# A helical minibinder against a Nitrospira HPt domain

The target is an HPt domain-containing protein from Nitrospira, possibly one domain of a longer chain.

Target sequence: MSEYAAILDLPAALNRLDGDKELFLTLAGMFLERTVQDIVSIRAALDAHDLPRLAKEAHRLKGSAMEFCAAPMVEAAKQLEHSARSGVANDMSVLYGTMQQELDRLTTALEAIIHTGFPE

Starting binder, 72 residues: MEIRELIEEAEREVREAWEKVKRSGKGAERYAKFFKRLERKLEKARRRLDDGDDEASPRVIRIVISLLAILF

Predicted structure:
Amino acid sequence: MSEYAAILDLPAALNRLDGDKELFLTLAGMFLERTVQDIVSIRAALDAHDLPRLAKEAHRLKGSAMEFCAAPMVEAAKQLEHSARSGVANDMSVLYGTMQQELDRLTTALEAIIHTGFPE
Amino acid sequence: MEIRELIEEAEREVREAWEKVKRSGKGAERYAKFFKRLERKLEKARRRLDDGDDEASPRVIRIVISLLAILF
């Protein structure tokens, strides 16, 4: 069991890429680079009460997390997406906070894999 | 959708995404390796299909479509 198992299923993520570790690292780097803007975009949509945009952006983060087999991040993005699509704004700031926390956990794990390599 | 059509669609999407990145001017070289690798995976999938290999990979095609959703 890897030290990242609470954050992502790394064996599954590699298997989806036919075991291609170099492609995984490239995707991880691209994801890390894009998340800075993704957070800004989601925050802007939340602040503007632009629910269609918020749902769209949360959906994109959900898709990204699915590719990394990062179930907690997938669930957090899914909850935010669902809330935005339903138009029920209750606790949307809390859902954003939860998503932000899970994204930080995921990005920290991906940074560690890029820097120190894949666990045994 | 037929596997050949999925490969063709993925090839178009990769080209369009790469052209968009090149026009932006920012960081194009950091993405070149990624797009080259995607092109090689699609080329491999096409070769397997042409050789009659039924395992010409729906997984590869699904991965490419999903990866494009991440980037664009």

The starting binder meets a mostly helical site through its helices 2 and 3. Binder Y31, F34 and L71 rest on a largely nonpolar patch formed by target L23, T26, L27 and M30. Around it lie the acidic target residues D18, D20, E22, E33 and E67.

All structures and binding outcomes here are computed, not measured. Each variant is compared with the template, the best design at that point, and substitutions are always in the binder.

## Helix 3 and the center of the site

The first variant has R to Q at position 59 and S to A at 66. R59 forms a salt bridge with target D18 and a hydrogen bond to the target N15 backbone, while S66 hydrogen-bonds to target E67. The predicted effect on binding is positive, and this becomes the template. Both new residues keep only packing contacts, but binder L67 and I70 gain contact with target M30 and F31, respectively. Better nonpolar seating may outweigh the lost polar bonds.

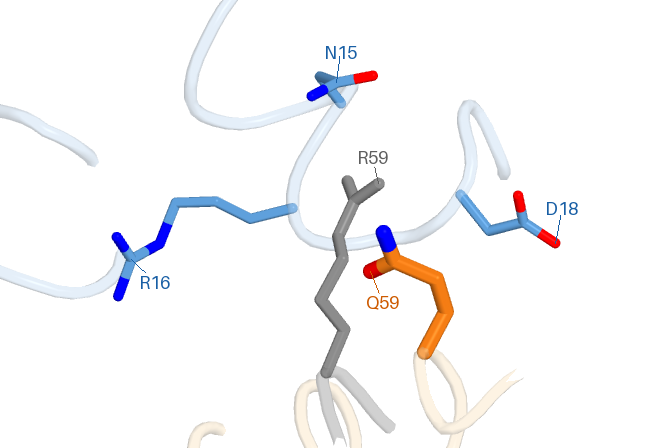
R to Q at binder position 59 near target N15, R16 and D18, with the old side chain gray, the new one orange and target residues blue. Here and below, any dashes link polar atoms that lie close in one sampled model; some don't hold up in repeat predictions, and the text doesn't count them.

Next come F to Q at position 35, which touches target M30, and A to V at 66, which touches target E67. This variant looks like a far worse binder in the model, which cannot place it reliably. Lost nonpolar cover or crowding by the branched valine could be responsible.

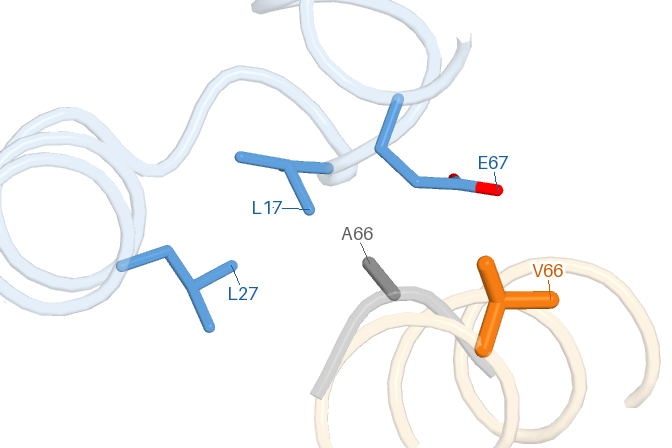
A to V at position 66, overlaid on the template pose, with target L17, L27 and E67.

F to M at position 35 is paired with L to M at 71. Both original side chains lie against target M30. If these substitutions were made, predicted binding would be severely compromised. No dependable pose emerges, suggesting that nonpolar character alone is insufficient and shape matters too.

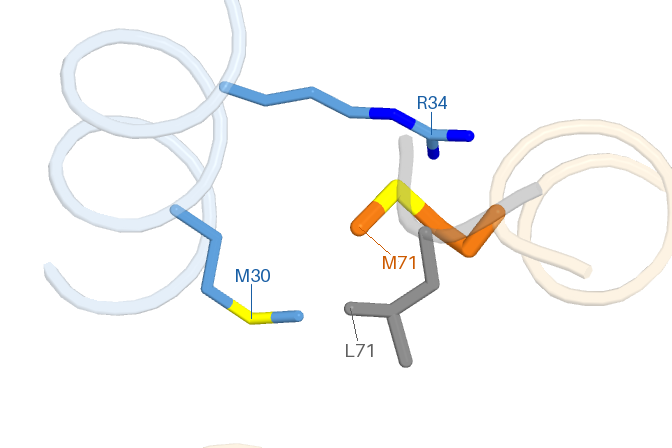
L to M at position 71, with target M30 and R34.

Another variant takes A to G at position 66, beside target E67, and F to Y at 72, which grazes target R34 and R60. With both applied, binding is expected to fall sharply. The binder's placement is uncertain; glycine may loosen helix 3, though the tyrosine cannot be excluded.

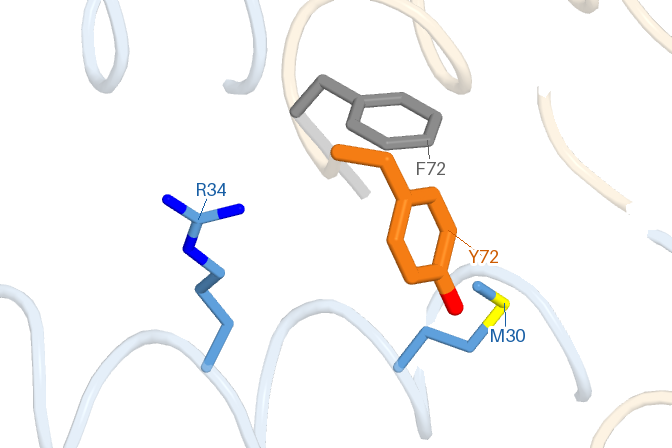
F to Y at position 72, with target M30 and R34.

## The patch from target L23 to M30

The substitutions here are Y to F at position 31, I to M at 63 and L to I at 71. Y31 touches target T26 and M30 and hydrogen-bonds to target E33; I63 meets target L23, and L71 target M30. The predicted call is reduced binding. The pose is unresolved, but phenylalanine lacks the hydroxyl available to E33, one plausible cost.

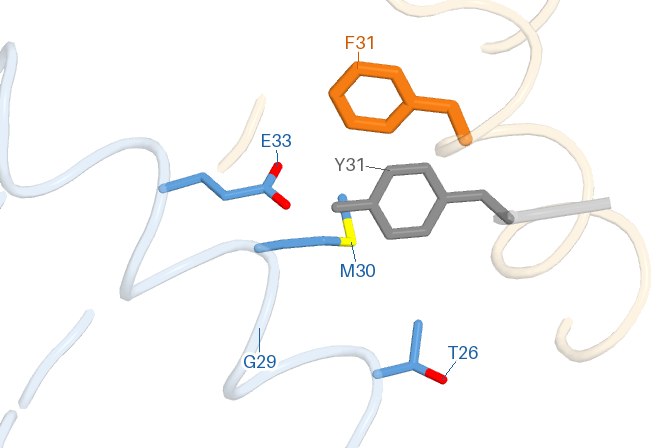
Y to F at position 31, with target T26, G29, M30 and E33.

The next set is F to L at position 34, R to K at 62 and L to E at 67. F34 spans target L23, T26, L27 and M30, R62 pairs with target E67, and L67 covers target L27 and M30. Computed affinity shows a steep decline from the template. No clear pose results, and burying glutamate against nonpolar residues is a likely penalty.

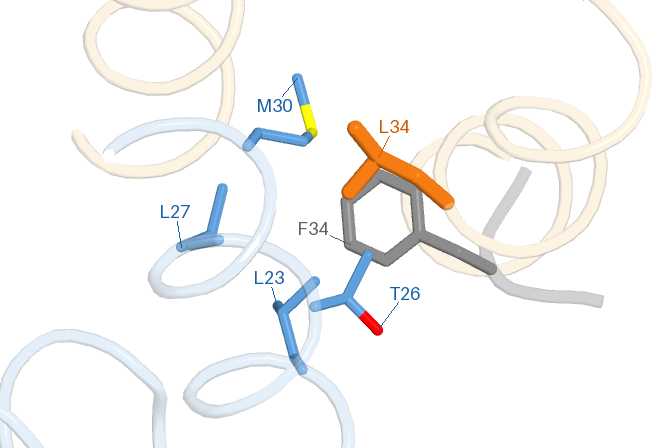
F to L at position 34, with target L23, T26, L27 and M30.

Q to K at position 59, which rests on target D18, accompanies L to F at 67, over target L27 and M30. The modelled effect on binding is negative. K59 hardly reaches D18 despite its opposite charge. F67 keeps leucine's partners, but binder I63 leaves target L23 and binder A69 loses a backbone hydrogen bond to target S64, so the ring may unsettle helix 3.

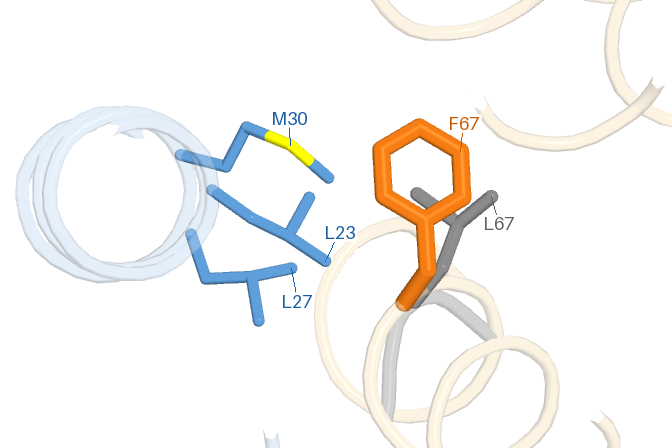
L to F at position 67, with target L23, L27 and M30.

L to F at position 67 returns with W to Y at 18 and F to N at 72. Binder W18 has no lasting target contact, and F72 only a marginal one. This looks like a much weaker binder in the prediction. Without a trustworthy pose, contacts offer no explanation.

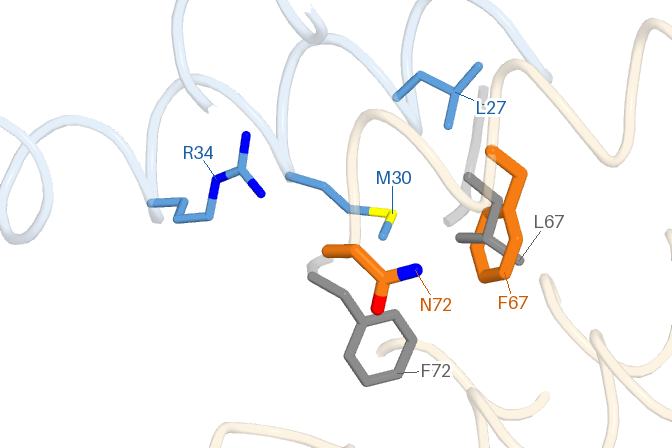
L to F at position 67 and F to N at 72, with target L27, M30 and R34.

One variant combines R to H at position 37, I to W at 63 and A to K at 66. R37 forms salt bridges with target D20 and E22, while I63 and A66 touch target L23 and E67, respectively. Were these made, the model expects binding to suffer badly. It finds no convincing pose, perhaps because a charge is lost while two bulky side chains enter the interface.

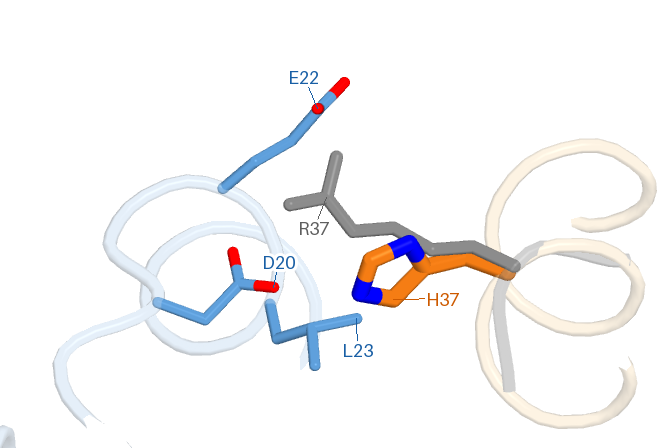
R to H at position 37, overlaid on the template pose, with target D20, E22 and L23.

F to L at position 34, over the nonpolar patch, now comes with I to K at 65, which only brushes target E67. With this pair applied, predicted binding is reduced. K65 makes no persistent contact, and L34 keeps target T26 and M30 but loses L23 and L27. Leucine seems too small to span the patch.

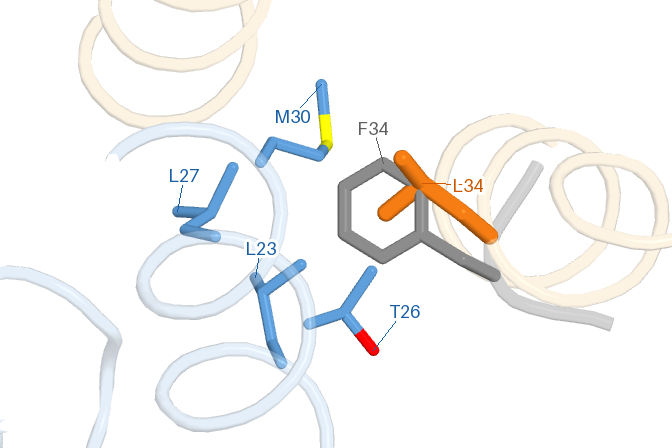
F to L at position 34, with target L23, T26, L27 and M30.

## The acidic rim and neighboring residues

This variant carries R to L at position 30, R to E at 37 and I to E at 65. R30 pairs with target E33, R37 with target D20 and E22, and I65 lies near target E67. The prediction calls for a large loss of binding. No pose is credible, probably because attraction to the acidic rim gives way to repulsion.

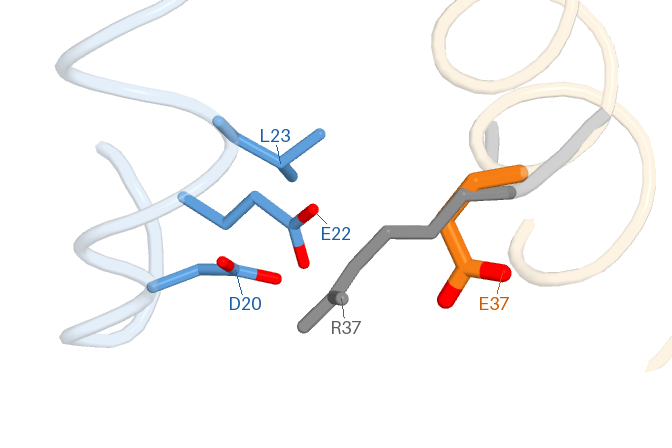
R to E at position 37, overlaid on the template pose, with target D20, E22 and L23.

On helix 3, the substitutions are I to L at position 63, A to R at 66 and L to K at 67. The originals contact target L23, E67 and the L27/M30 pair, respectively. Predicted affinity drops far below the template's. The complex is poorly defined; like glutamate earlier, lysine at 67 would put a charge on nonpolar surface.

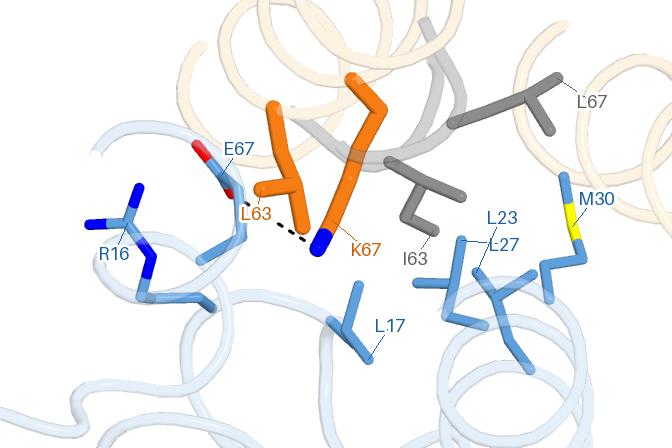
L to K at position 67 and I to L at 63, with target R16, L17, L23, L27, M30 and E67.

R to Y at position 30 joins I to S at 65 and L to F at 71. These replace the salt bridge to target E33, a glancing contact with target E67, and a side chain on target M30. The computed effect on binding is about neutral, so the template stays. In a shifted pose, Y30 lies on target G29, M30 and E33, and F71 reaches target L27, M30, R34 and S64. Binder Y31 loses its hydrogen bond to E33, so gains and losses may cancel.

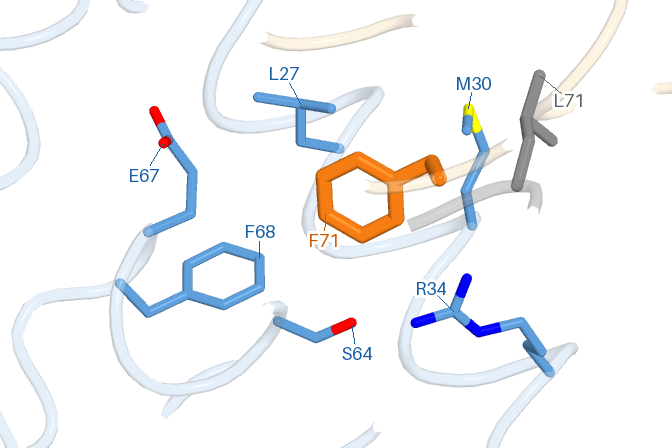
L to F at position 71, with target L27, M30, R34, S64, E67 and F68.

Next are F to Y at position 34, R to W at 62 and A to N at 69. F34 covers the nonpolar patch, R62 pairs with target E67, and A69 touches E67 and bonds through its backbone to target S64. The variant is predicted to be a far poorer binder. Its pose is undetermined; a buried hydroxyl or the lost salt bridge could each contribute.

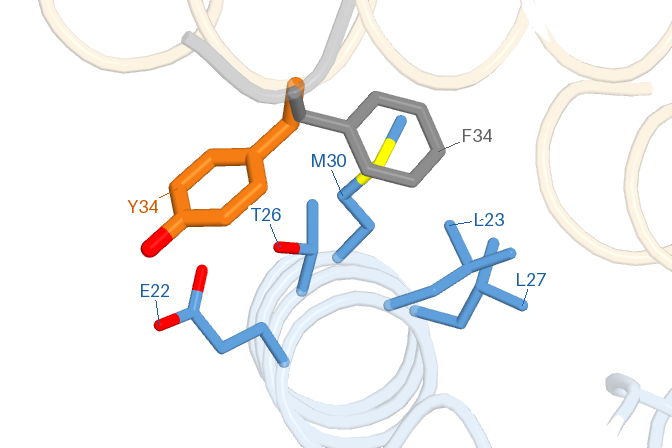
F to Y at position 34, with target E22, L23, T26, L27 and M30.

R to L at position 37 comes with I to K at 63 and L to M at 67. R37 bridges target D20 and E22, while I63 and L67 cover target L23, L27 and M30. If these were made, modelled binding would be compromised. The pose moves, L37 meets target E22, L23 and T26, and K63 and M67 make only faint contacts. The new packing apparently cannot repay these losses.

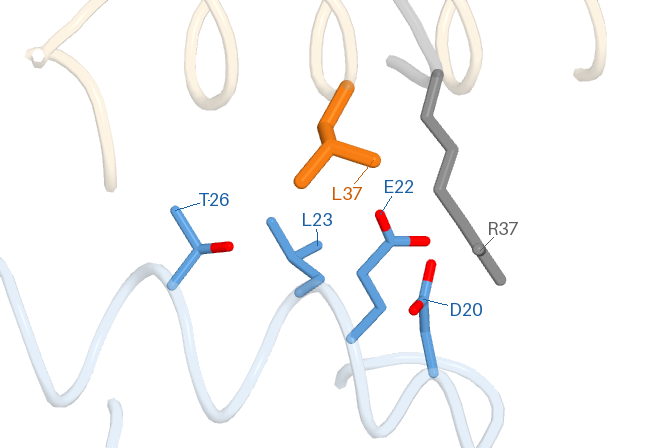
R to L at position 37, with target D20, E22, L23 and T26.

## The ends of helix 3 and the adjoining helix 2

Here the substitutions are I to H at position 63, A to T at 69 and F to N at 72. I63 touches target L23, A69 meets target S64 and E67, and F72 skims target R34 and R60. With these applied, predicted binding is greatly enhanced, making this the template.

H63 packs against target L17 and L23 and hydrogen-bonds to target D18 and the L17 backbone. T69 contacts target G63 and E67, T69 and N72 make backbone hydrogen bonds to target R34 and R60, respectively, and binder R62 gains a salt bridge to D18. Histidine plausibly suits this boundary between nonpolar and polar surface, though no substitution is tested alone.

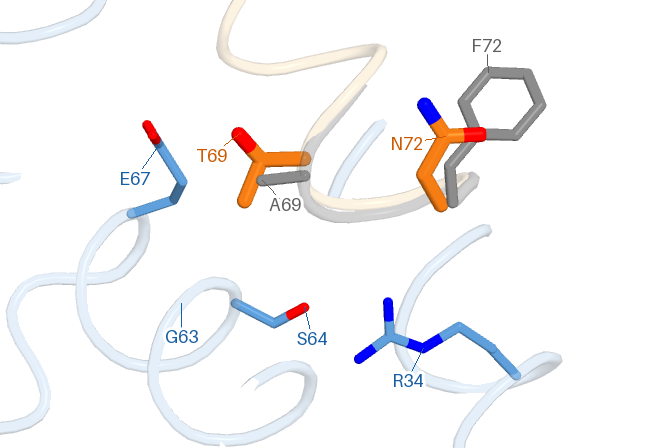
A to T at position 69 and F to N at 72, with target R34, G63, S64 and E67.

The following variant has F to I at position 34, Q to T at 59 and T to N at 69. F34 now covers target L23, T26 and M30, Q59 touches target D18, and T69 target G63 and E67. The computed call is much weaker binding. T59 retains D18 and N69 hydrogen-bonds to E67, but I34 and binder F35 both lose target M30. Thinner cover of that methionine is a likely cause.

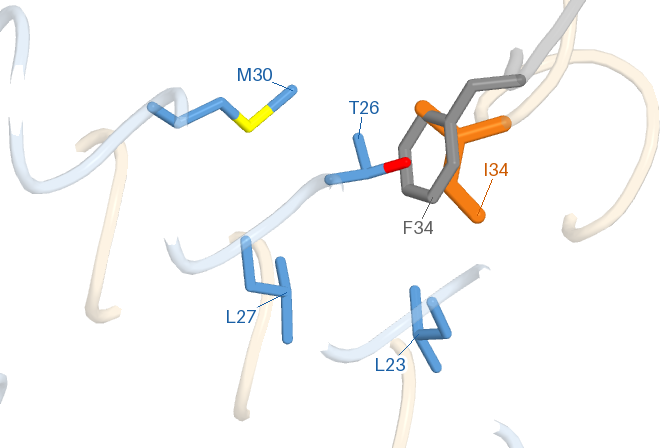
F to I at position 34, with target L23, T26, L27 and M30.

K to A at position 33 and I to N at 65 alter residues without steady target contacts. They accompany I to V at 70, which sits among target L27, M30, F31, S64, E67 and F68. Predicted affinity improves, and the variant becomes the template. V70 gives up S64 and a backbone hydrogen bond to target R34, while binder T69 gains one to S64. The smaller side chain may let the helix settle, although the other two substitutions could act indirectly.

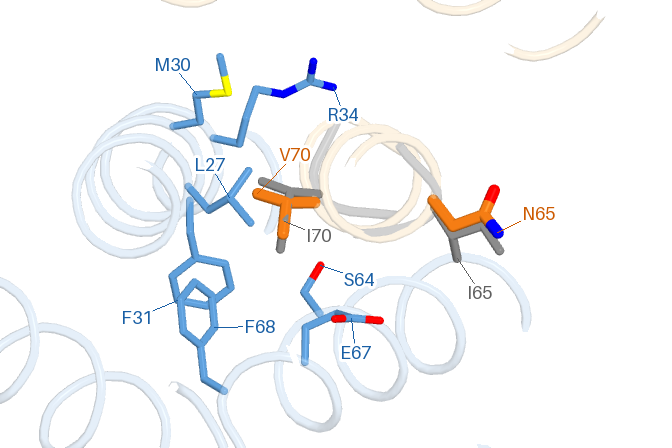
I to V at position 70 and I to N at 65, with target L27, M30, F31, R34, S64, E67 and F68.

F to L at position 34, on the nonpolar patch, is combined with R to M at 37, beside target D20 and E22, and V to I at 70, against target F31 and F68. The predicted effect on binding is strongly negative. L34 loses target L23, M37 holds no contact, and I70 regains its bond to target R34 while binder T69 loses its bond to target S64. Since isoleucine served in earlier templates, positions 34 and 37 are the likelier causes.

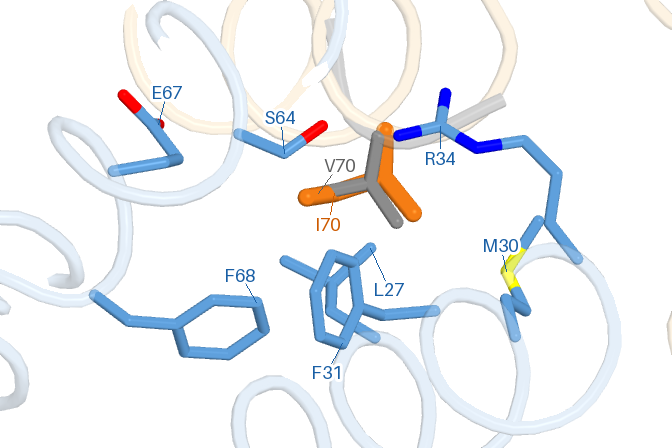
V to I at position 70, with target L27, M30, F31, R34, S64, E67 and F68.

## The complete interface

The best design carries A33, Q59, H63, N65, A66, T69, V70 and N72. It is predicted to bind far better than the start, with a confidently modelled interface.

Final binder: MEIRELIEEAEREVREAWEKVKRSGKGAERYAAFFKRLERKLEKARRRLDDGDDEASPQVIRHVNALLTVLN

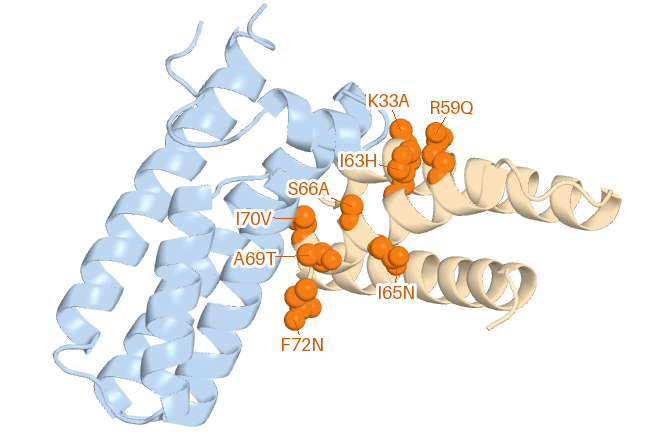
The final complex, with the target pale blue, the binder pale orange and side chains that differ from the start as orange spheres.

The predictions favor a nonpolar center bordered by polar contacts, though every variant changes several positions together. Binder F34, F35, L67, V70 and L71 cover the target surface from L23 to F31 and across to F68. Phenylalanine is preferred at 34, leucine at 67 and a compact branched residue at 70, while 71 may tolerate an aromatic ring.

At the rim, the model favors binder R37 and K41 by target D20 and E22, R30 and Y31 by target E33, and Q59, R62 and H63 by target D18. Small residues, A66 and T69, suit the stretch of helix 3 passing target E67.

The changes to avoid, on these predictions, are shrinking F34, placing a charge at 67, removing the positive charge at 37, and putting glycine or a bulky side chain at 66.